The target is a bacterial DUF86 domain-containing protein.

Target sequence: MSPRGWQDCIRDILDAIAEIQKFTRGMDFESFREDDKAIRAVEMNFIIIGEAANQIPEEIEEKYTTIPWTLMRAMRNRIVHVYFKVDEKLMWDTIQNDLPPLIPELEKLL

Starting binder sequence: KKKDVEEVIEEVLENDKYENEVTLGDKTVTLTVTYDRNDEEPGKITVTVTDENKEKEVEVKITLKDDEPENIAYYIIVVIFRAVMAFLQ

Predicted complex (target, then binder):
Amino acid sequence: MSPRGWQDCIRDILDAIAEIQKFTRGMDFESFREDDKAIRAVEMNFIIIGEAANQIPEEIEEKYTTIPWTLMRAMRNRIVHVYFKVDEKLMWDTIQNDLPPLIPELEKLL
Amino acid sequence: KKKDVEEVIEEVLENDKYENEVTLGDKTVTLTVTYDRNDEEPGKITVTVTDENKEKEVEVKITLKDDEPENIAYYIIVVIFRAVMAFLQ
């Protein structure tokens, strides 16, 4: 059984995106902003995304430059270091607009 | 070469604007980030990514009434993310 490698980190990112999509399925913004459990689950998955990005070797980051590794880490740093007044509308728009295009780019690494 | 996202955030928070050449992969592009404050309408963050052949611009209206720096930083990160993703497609 192979030790965990950087491709396992890519799968963790994809799994976290899929979990975000699962927890927000069938919602609109109004139902999302009132659902504290969904918000916390989404926040946890953004942290997972950034932490997995932290584990990617520099060699891989330099090879796959269409993926915004630094921005993933910066997002996690904001969530971890601020007792959250995250704008729920911005979070919702990120989920709906910014995460889906990332999926095919990440899948190219696998 | 690489740019620290924290440097971009700090400059925009202090001066409402950042503009510099940055490296995206093998390409050098101009990254412009502008925070437009407005007393009568919501503020907005605009990010432009430009090279000699193309330009992508993304604008997001700020919906928070409080302009706490960490909330503005979050907007800056998201709008940069969108602009970079649009540019790289």
């Amino acid at each position: 059984m192979s030790p965990r490698g950087w491709q396992d980190c890519i799968r963790d990112i994809l799994d976290a995106i899929a979990e975000i999509q699962k927890f927000t399925r069938g919602m609109d913004f109004e139902s999302f902003r009132e659902d504290d459990k969904a918000i916390r689950a989404v926040e946890m998955n953004f942290i997972i995304i950034g932490e997995a990005a932290n584990q990617i070797p520099e060699e891989i980051e330099e090879k796959y430059t269409t993926i915004p590794w630094t921005l993933m880490r910066a997002m996690r740093n904001r969530i971890v270091h601020v007792y959250f007044k995250v704008d729920e509308k911005l979070m919702w728009d990120t989920i709906q607009n910014d995460l889906p295009p990332l999926i095919p780019e990440l899948e190219k690494l696998l | 070469k690489k740019k620290d996202v924290e440097e971009v955030i700090e400059e925009v928070l202090e001066n409402d604007k950042y503009e510099n050449e940055v490296t995206l992969g093998d390409k050098t592009v101009t990254l412009t980030v502008t925070y437009d404050r407005n007393d009568e309408e919501p503020g907005k963050i605009t990010v432009t990514v430009t090279d000699e052949n193309k330009e992508k611009e993304v604008e997001v209206k700020i919906t928070l009434k409080d302009d706490e720096p960490e909330n503005i930083a979050y907007y800056i990160i998201v709008v940069i993310f969108r602009a970079v993703m649009a540019f790289l497609q």

All structures here are predicted, and every binding outcome is computed from them rather than measured.

## Mutant 1: Y75M

Y75M, in the binder's second helix, leaves predicted binding about the same. Tyr75 lies against the target's Asp87 and Leu90 and hydrogen-bonds to the aspartate, whereas methionine keeps only the leucine contact. The hydrogen bond from binder Thr63 to Asp87 also disappears, so neither bond seems essential. The starting design remains the reference.

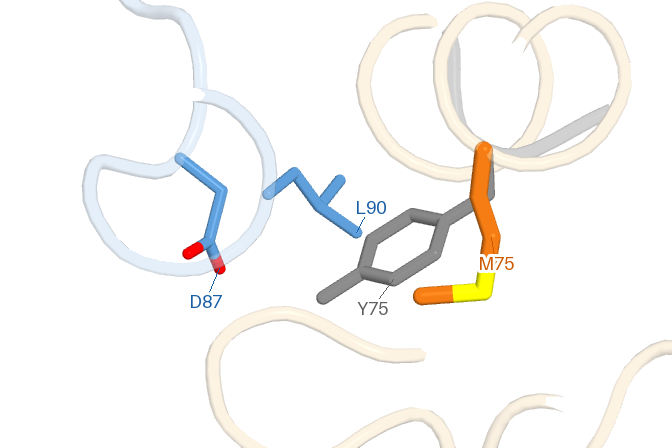
Y75M with target Asp87 and Leu90, showing the old side chain in gray, the new one in orange and target residues in blue. Only one of the repeated predictions is pictured each time, with dashes for its possible hydrogen bonds; the text counts only contacts that most of the models share.

## Mutant 2: D66L and F81Y

Combining D66L in a loop with F81Y in the second helix makes little difference to the modelled interaction. Asp66 only grazes target Lys85, while leucine rests on Lys85, Val86 and Asp87. Tyr81 keeps the phenylalanine's contacts with target Pro68, Leu71 and Asp98, reaches Leu102 and hydrogen-bonds to the Asp98 backbone. Binder Met85, however, loses Pro68 and Leu102, which may offset these gains. Neither substitution is kept.

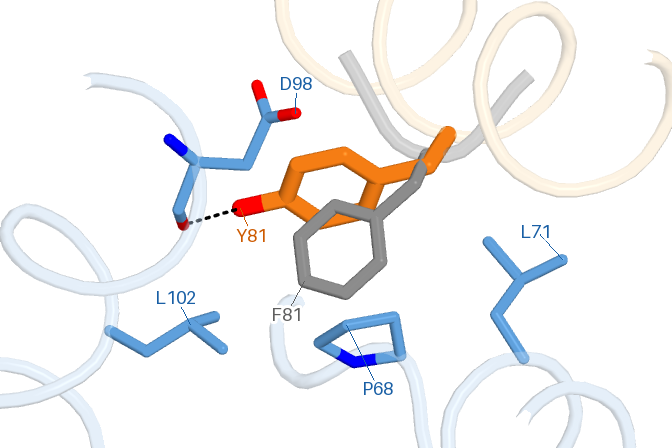
F81Y among target Pro68, Leu71, Asp98 and Leu102.

## Mutant 3: I77N

I77N, in the second helix, is expected to reduce affinity. Ile77 sits against Ala74, Met75 and Arg78 on a target helix. The mutant cannot be placed reliably, so its contacts are unknown, but a polar amide is probably a poor partner for alanine, methionine and the aliphatic stem of arginine. The reference keeps isoleucine.

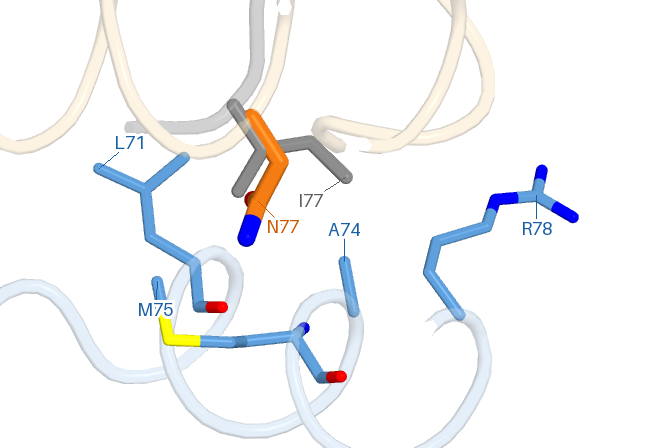
I77N beside target Leu71, Ala74, Met75 and Arg78.

## Mutant 4: V29A

With V29A, in the binder's second strand, predicted binding is essentially unchanged. Neither valine nor alanine makes a consistent contact with the target. The bond between binder Thr63 and target Asp87 is lost again, and again without evident cost. The reference stands.

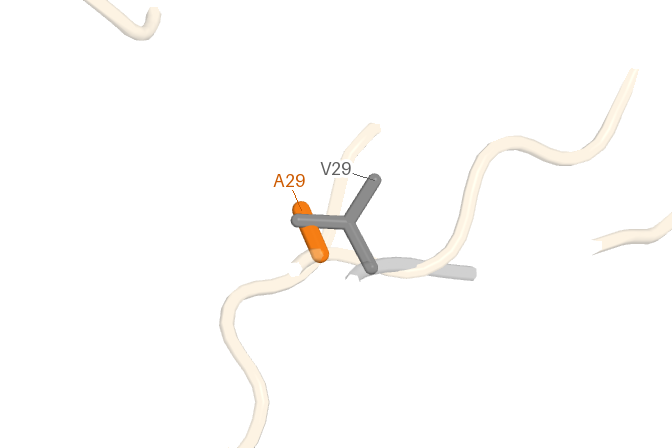
V29A, with no target residue near enough to draw.

## Mutant 5: V78Y and M85R

Together, V78Y and M85R in the second helix are predicted to destabilize the complex severely. In the reference, Val78 touches target Leu90, and Met85 lies on target Pro68 and Leu102. The mutant has no dependable binding geometry. Bringing a hydroxyl or a charge to these nonpolar contacts could be costly, but the two effects cannot be separated, and both substitutions are dropped.

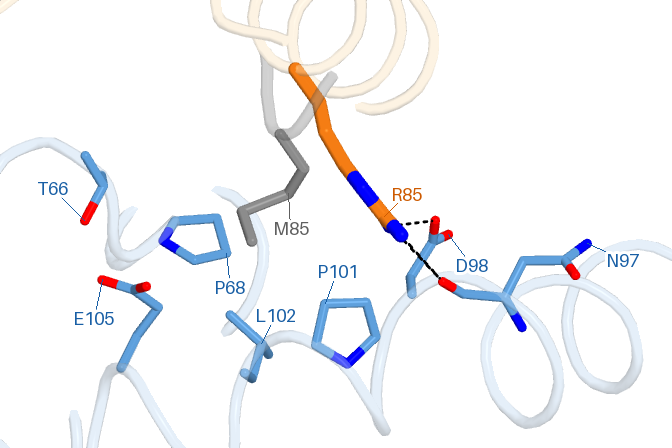
M85R with nearby target residues, including Pro68, Asp98, Pro101 and Leu102.

## Mutant 6: I9V and T23D

The modelled interaction gets weaker with I9V in the first helix and T23D in the first strand. Ile9 only brushes target Arg78, Thr23 has no regular partner on the target, and the mutant's placement is uncertain. The contacts do not explain this loss, and the pair is not carried forward.

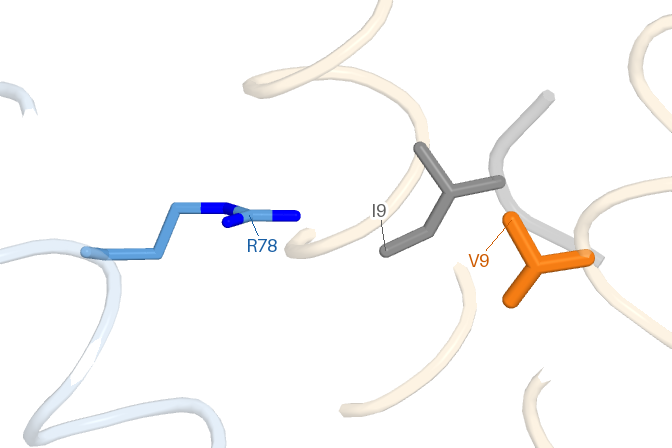
I9V next to target Arg78.

## Mutant 7: T63K and I77D

Predicted binding is far weaker when T63K, in a loop, accompanies I77D in the second helix. Thr63 normally hydrogen-bonds to target Asp87, and Ile77 covers target Ala74, Met75 and Arg78. The new contacts cannot be read with confidence. Aspartate is the likelier culprit, since asparagine alone is unfavorable here and burying a charge usually costs more than burying an amide, though the lysine may contribute. The reference is unchanged.

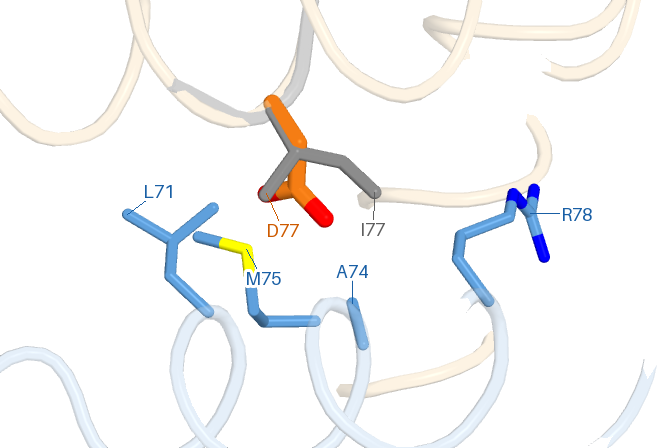
I77D laid onto the reference pose, with target Leu71, Ala74, Met75 and Arg78.

## Mutant 8: N71R and F81R

N71R and F81R, both in the second helix, are expected to reduce affinity sharply. Asn71 makes only glancing contact with target Lys85 and Val86, while Phe81 nestles against target Pro68, Leu71 and Asp98. No convincing arrangement emerges for the mutant. Despite the nearby aspartate, the site around binder position 81 may need an aromatic ring, as both phenylalanine and tyrosine supply. Neither arginine is tested alone, and neither is kept.

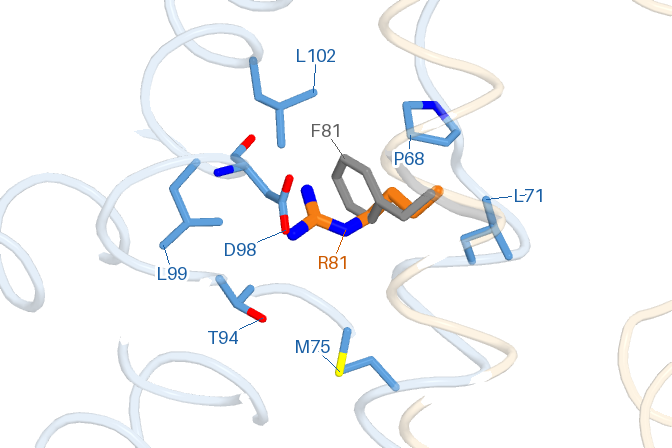
F81R superimposed on the reference pose, with target residues including Pro68, Leu71, Met75, Asp98 and Leu102.

## Mutant 9: E6Y

E6Y, in the first helix, is predicted to destabilize the complex. Glu6 forms a salt bridge with target Arg78, as does binder Glu70. Where the tyrosine would sit is unclear, but a neutral ring cannot replace that charge pairing, which plausibly accounts for the loss. Glutamate stays.

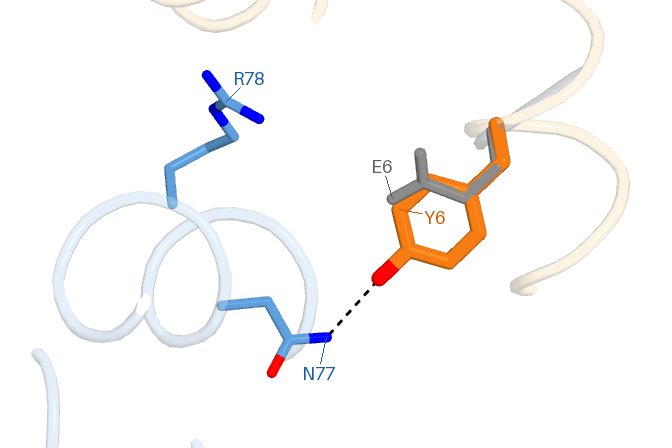
E6Y near target Asn77 and Arg78.

## Mutant 10: V78F

V78F, in the second helix, is expected to enhance affinity greatly. Valine reaches only target Leu90, whereas phenylalanine also meets Phe46, Met75, Ile79 and Thr94. The ring appears to fill a largely hydrophobic pocket between target helices that valine is too short to occupy. Nearby, binder Tyr74 gains contact with target Val82 and a hydrogen bond to the Asp87 backbone, and binder Glu70 reaches target His81.

Tyrosine at this position fares very differently in mutant 5. Its hydroxyl may not suit the pocket, but M85R confounds that comparison. The V78F mutant becomes the reference.

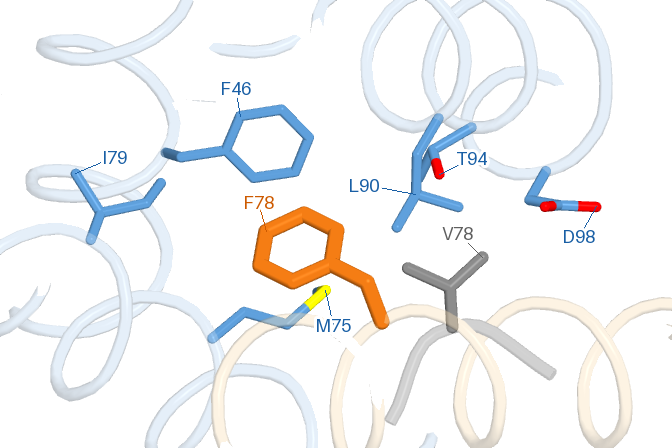
V78F with target Phe46, Met75, Ile79, Leu90, Thr94 and Asp98.

## Mutant 11: M85I

M85I, late in the second helix, has no appreciable effect on predicted affinity. Methionine touches target Pro68, Asp98 and Leu102 in the new reference, and isoleucine keeps these and adds Pro101. Elsewhere, binder Lys1 gains a salt bridge to target Glu58 while binder Phe81 loses target Leu71. Either aliphatic side chain seems adequate, and the reference retains methionine.

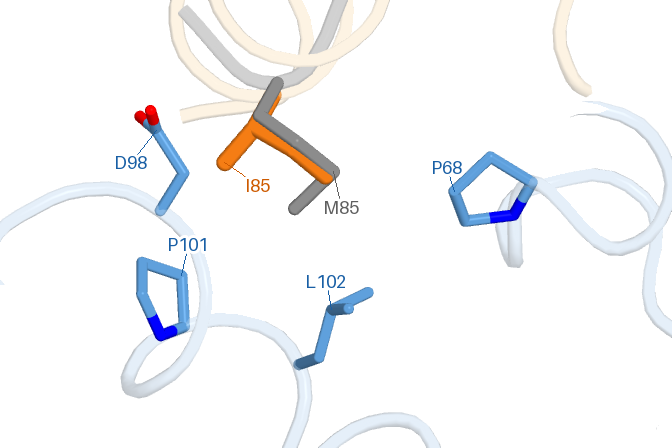
M85I against target Pro68, Asp98, Pro101 and Leu102.

## Mutant 12: M85F

With M85F at the same position, the modelled interaction gets much weaker. Phenylalanine keeps target Leu102 but trades the methionine's Pro68 and Asp98 contacts for Pro101 and Glu105. Farther along the interface, binder Thr63 and Tyr74 both lose their hydrogen bonds to target Asp87. The rigid ring may fit this surface less easily than an aliphatic chain and disturb how the helix sits. The substitution is set aside.

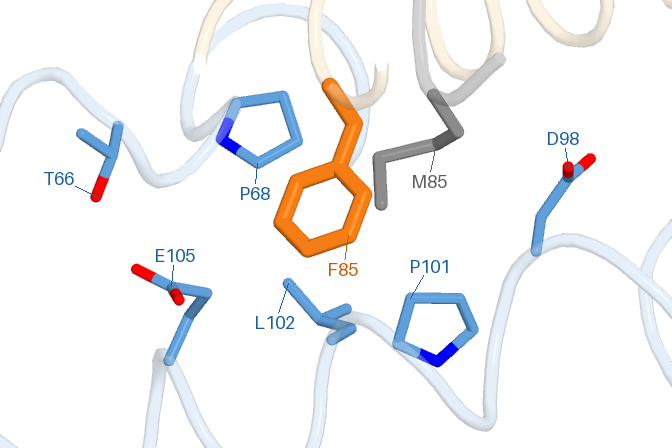
M85F with target Thr66, Pro68, Asp98, Pro101, Leu102 and Glu105.

## Mutant 13: K3R and Q89V

K3R and Q89V, in loops at opposite ends of the binder chain, leave predicted binding level with the reference. Neither lysine nor arginine at position 3 engages the target consistently, and Val89 touches target Pro101 just as glutamine does. With the contacts unaltered, the result is unsurprising, and neither substitution is adopted.

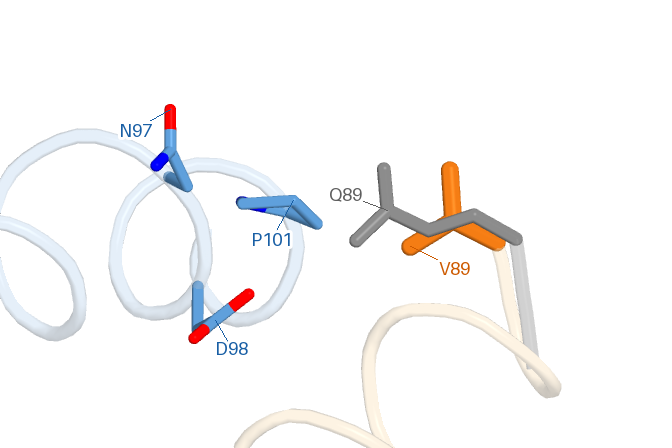
Q89V near target Asn97, Asp98 and Pro101.

## Mutant 14: I9L and M85F

Pairing I9L in the first helix with M85F in the second makes predicted binding weaker. Ile9 leans on target Arg78 in the reference, but leucine scarcely reaches it, and binder Ala73 loses that arginine too. Phe85 this time preserves the methionine's contacts and adds target Pro101, while binder Phe81 loses target Leu99.

The penalty is milder than for M85F alone, perhaps because the ring settles differently and the bonds to target Asp87 survive. That does not show that leucine would help on its own. The reference stays as it is.

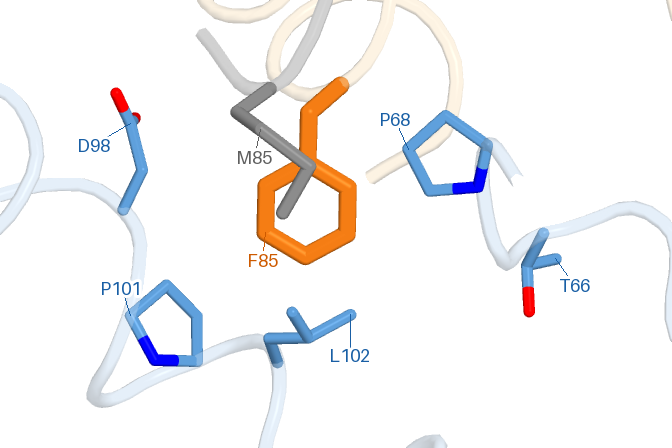
M85F alongside target Thr66, Pro68, Asp98, Pro101 and Leu102.

## Mutant 15: F78I

F78I, in the second helix, is predicted to destabilize the complex substantially. Isoleucine still touches target Met75 and Leu90 but gives up Phe46, Ile79 and Thr94, and the hydrogen bonds from binder Thr63 and Tyr74 to target Asp87 are lost. Taken with the valine of the starting design, this suggests that hydrophobicity alone is not enough and that the pocket needs the reach and broad face of a phenyl ring. Phe78 is retained.

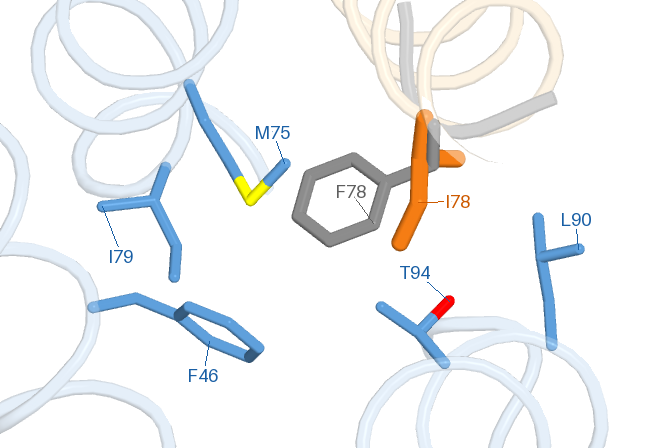
F78I among target Phe46, Met75, Ile79, Leu90 and Thr94.

## Mutant 16: K3L and I77V

With K3L in the N-terminal loop and I77V in the second helix, the modelled interaction gets stronger. Lys3 has no lasting target contact, but leucine settles onto target Leu71. Val77 is one carbon smaller than isoleucine, yet it remains nonpolar and keeps target Ala74, Met75 and Arg78. The new leucine contact is a plausible source of the gain, though valine may also fit better, and no mutant isolates either change. Both are carried forward.

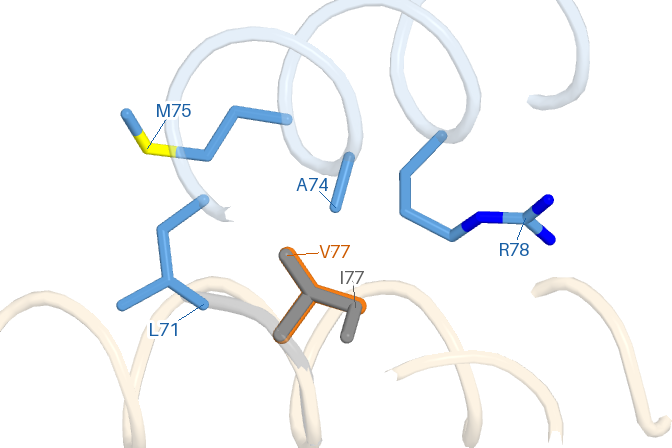
I77V beside target Leu71, Ala74, Met75 and Arg78.

## What the predictions favor

The best design overall is mutant 16, which carries K3L, I77V and V78F and is predicted to bind far more strongly than the starting design.

Its sequence: KKLDVEEVIEEVLENDKYENEVTLGDKTVTLTVTYDRNDEEPGKITVTVTDENKEKEVEVKITLKDDEPENIAYYIVFVIFRAVMAFLQ

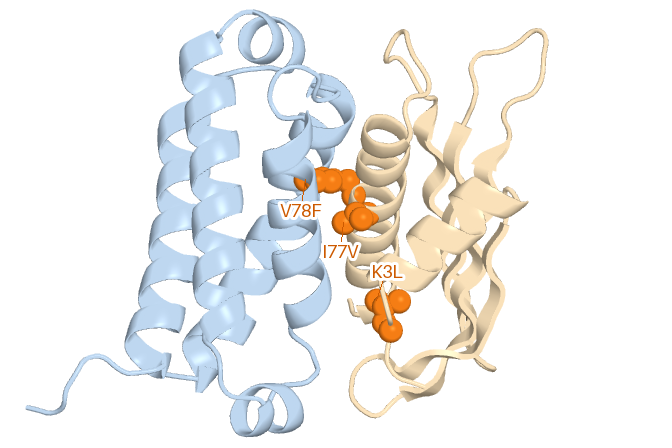
The whole final complex, with the target in pale blue, the binder in pale orange and the side chains changed by K3L, I77V and V78F as orange spheres.

The predictions favor a binder whose second helix presents a nonpolar face to the target's helices. The clearest preference is for phenylalanine at binder position 78, reaching target Phe46, Met75, Ile79, Leu90 and Thr94. Binder position 77 suits valine or isoleucine against target Ala74, Met75 and Arg78. Near target Pro68 and Leu102, binder position 81 appears to want an aromatic ring, and position 85 methionine or isoleucine. Leucine at binder position 3, favored in combination with Val77, extends this nonpolar cover over target Leu71.

Polar contacts surround that core in the final model. Binder Glu6 and Glu70 pair with target Arg78, binder Arg82 pairs with target Asp93 and Asp98, and binder Thr63, Tyr74 and Tyr75 hydrogen-bond to target Asp87. The acid at position 6 has the most direct support, while the bonds from Thr63 and Tyr75 look dispensable, at least in the starting design.

The models argue against a smaller branched side chain at binder position 78, a polar one at 77, phenylalanine at 85 and tyrosine in place of Glu6. Aspartate at 77, tyrosine at 78 and arginine at 81 or 85 also look best avoided, although each is seen only alongside another substitution.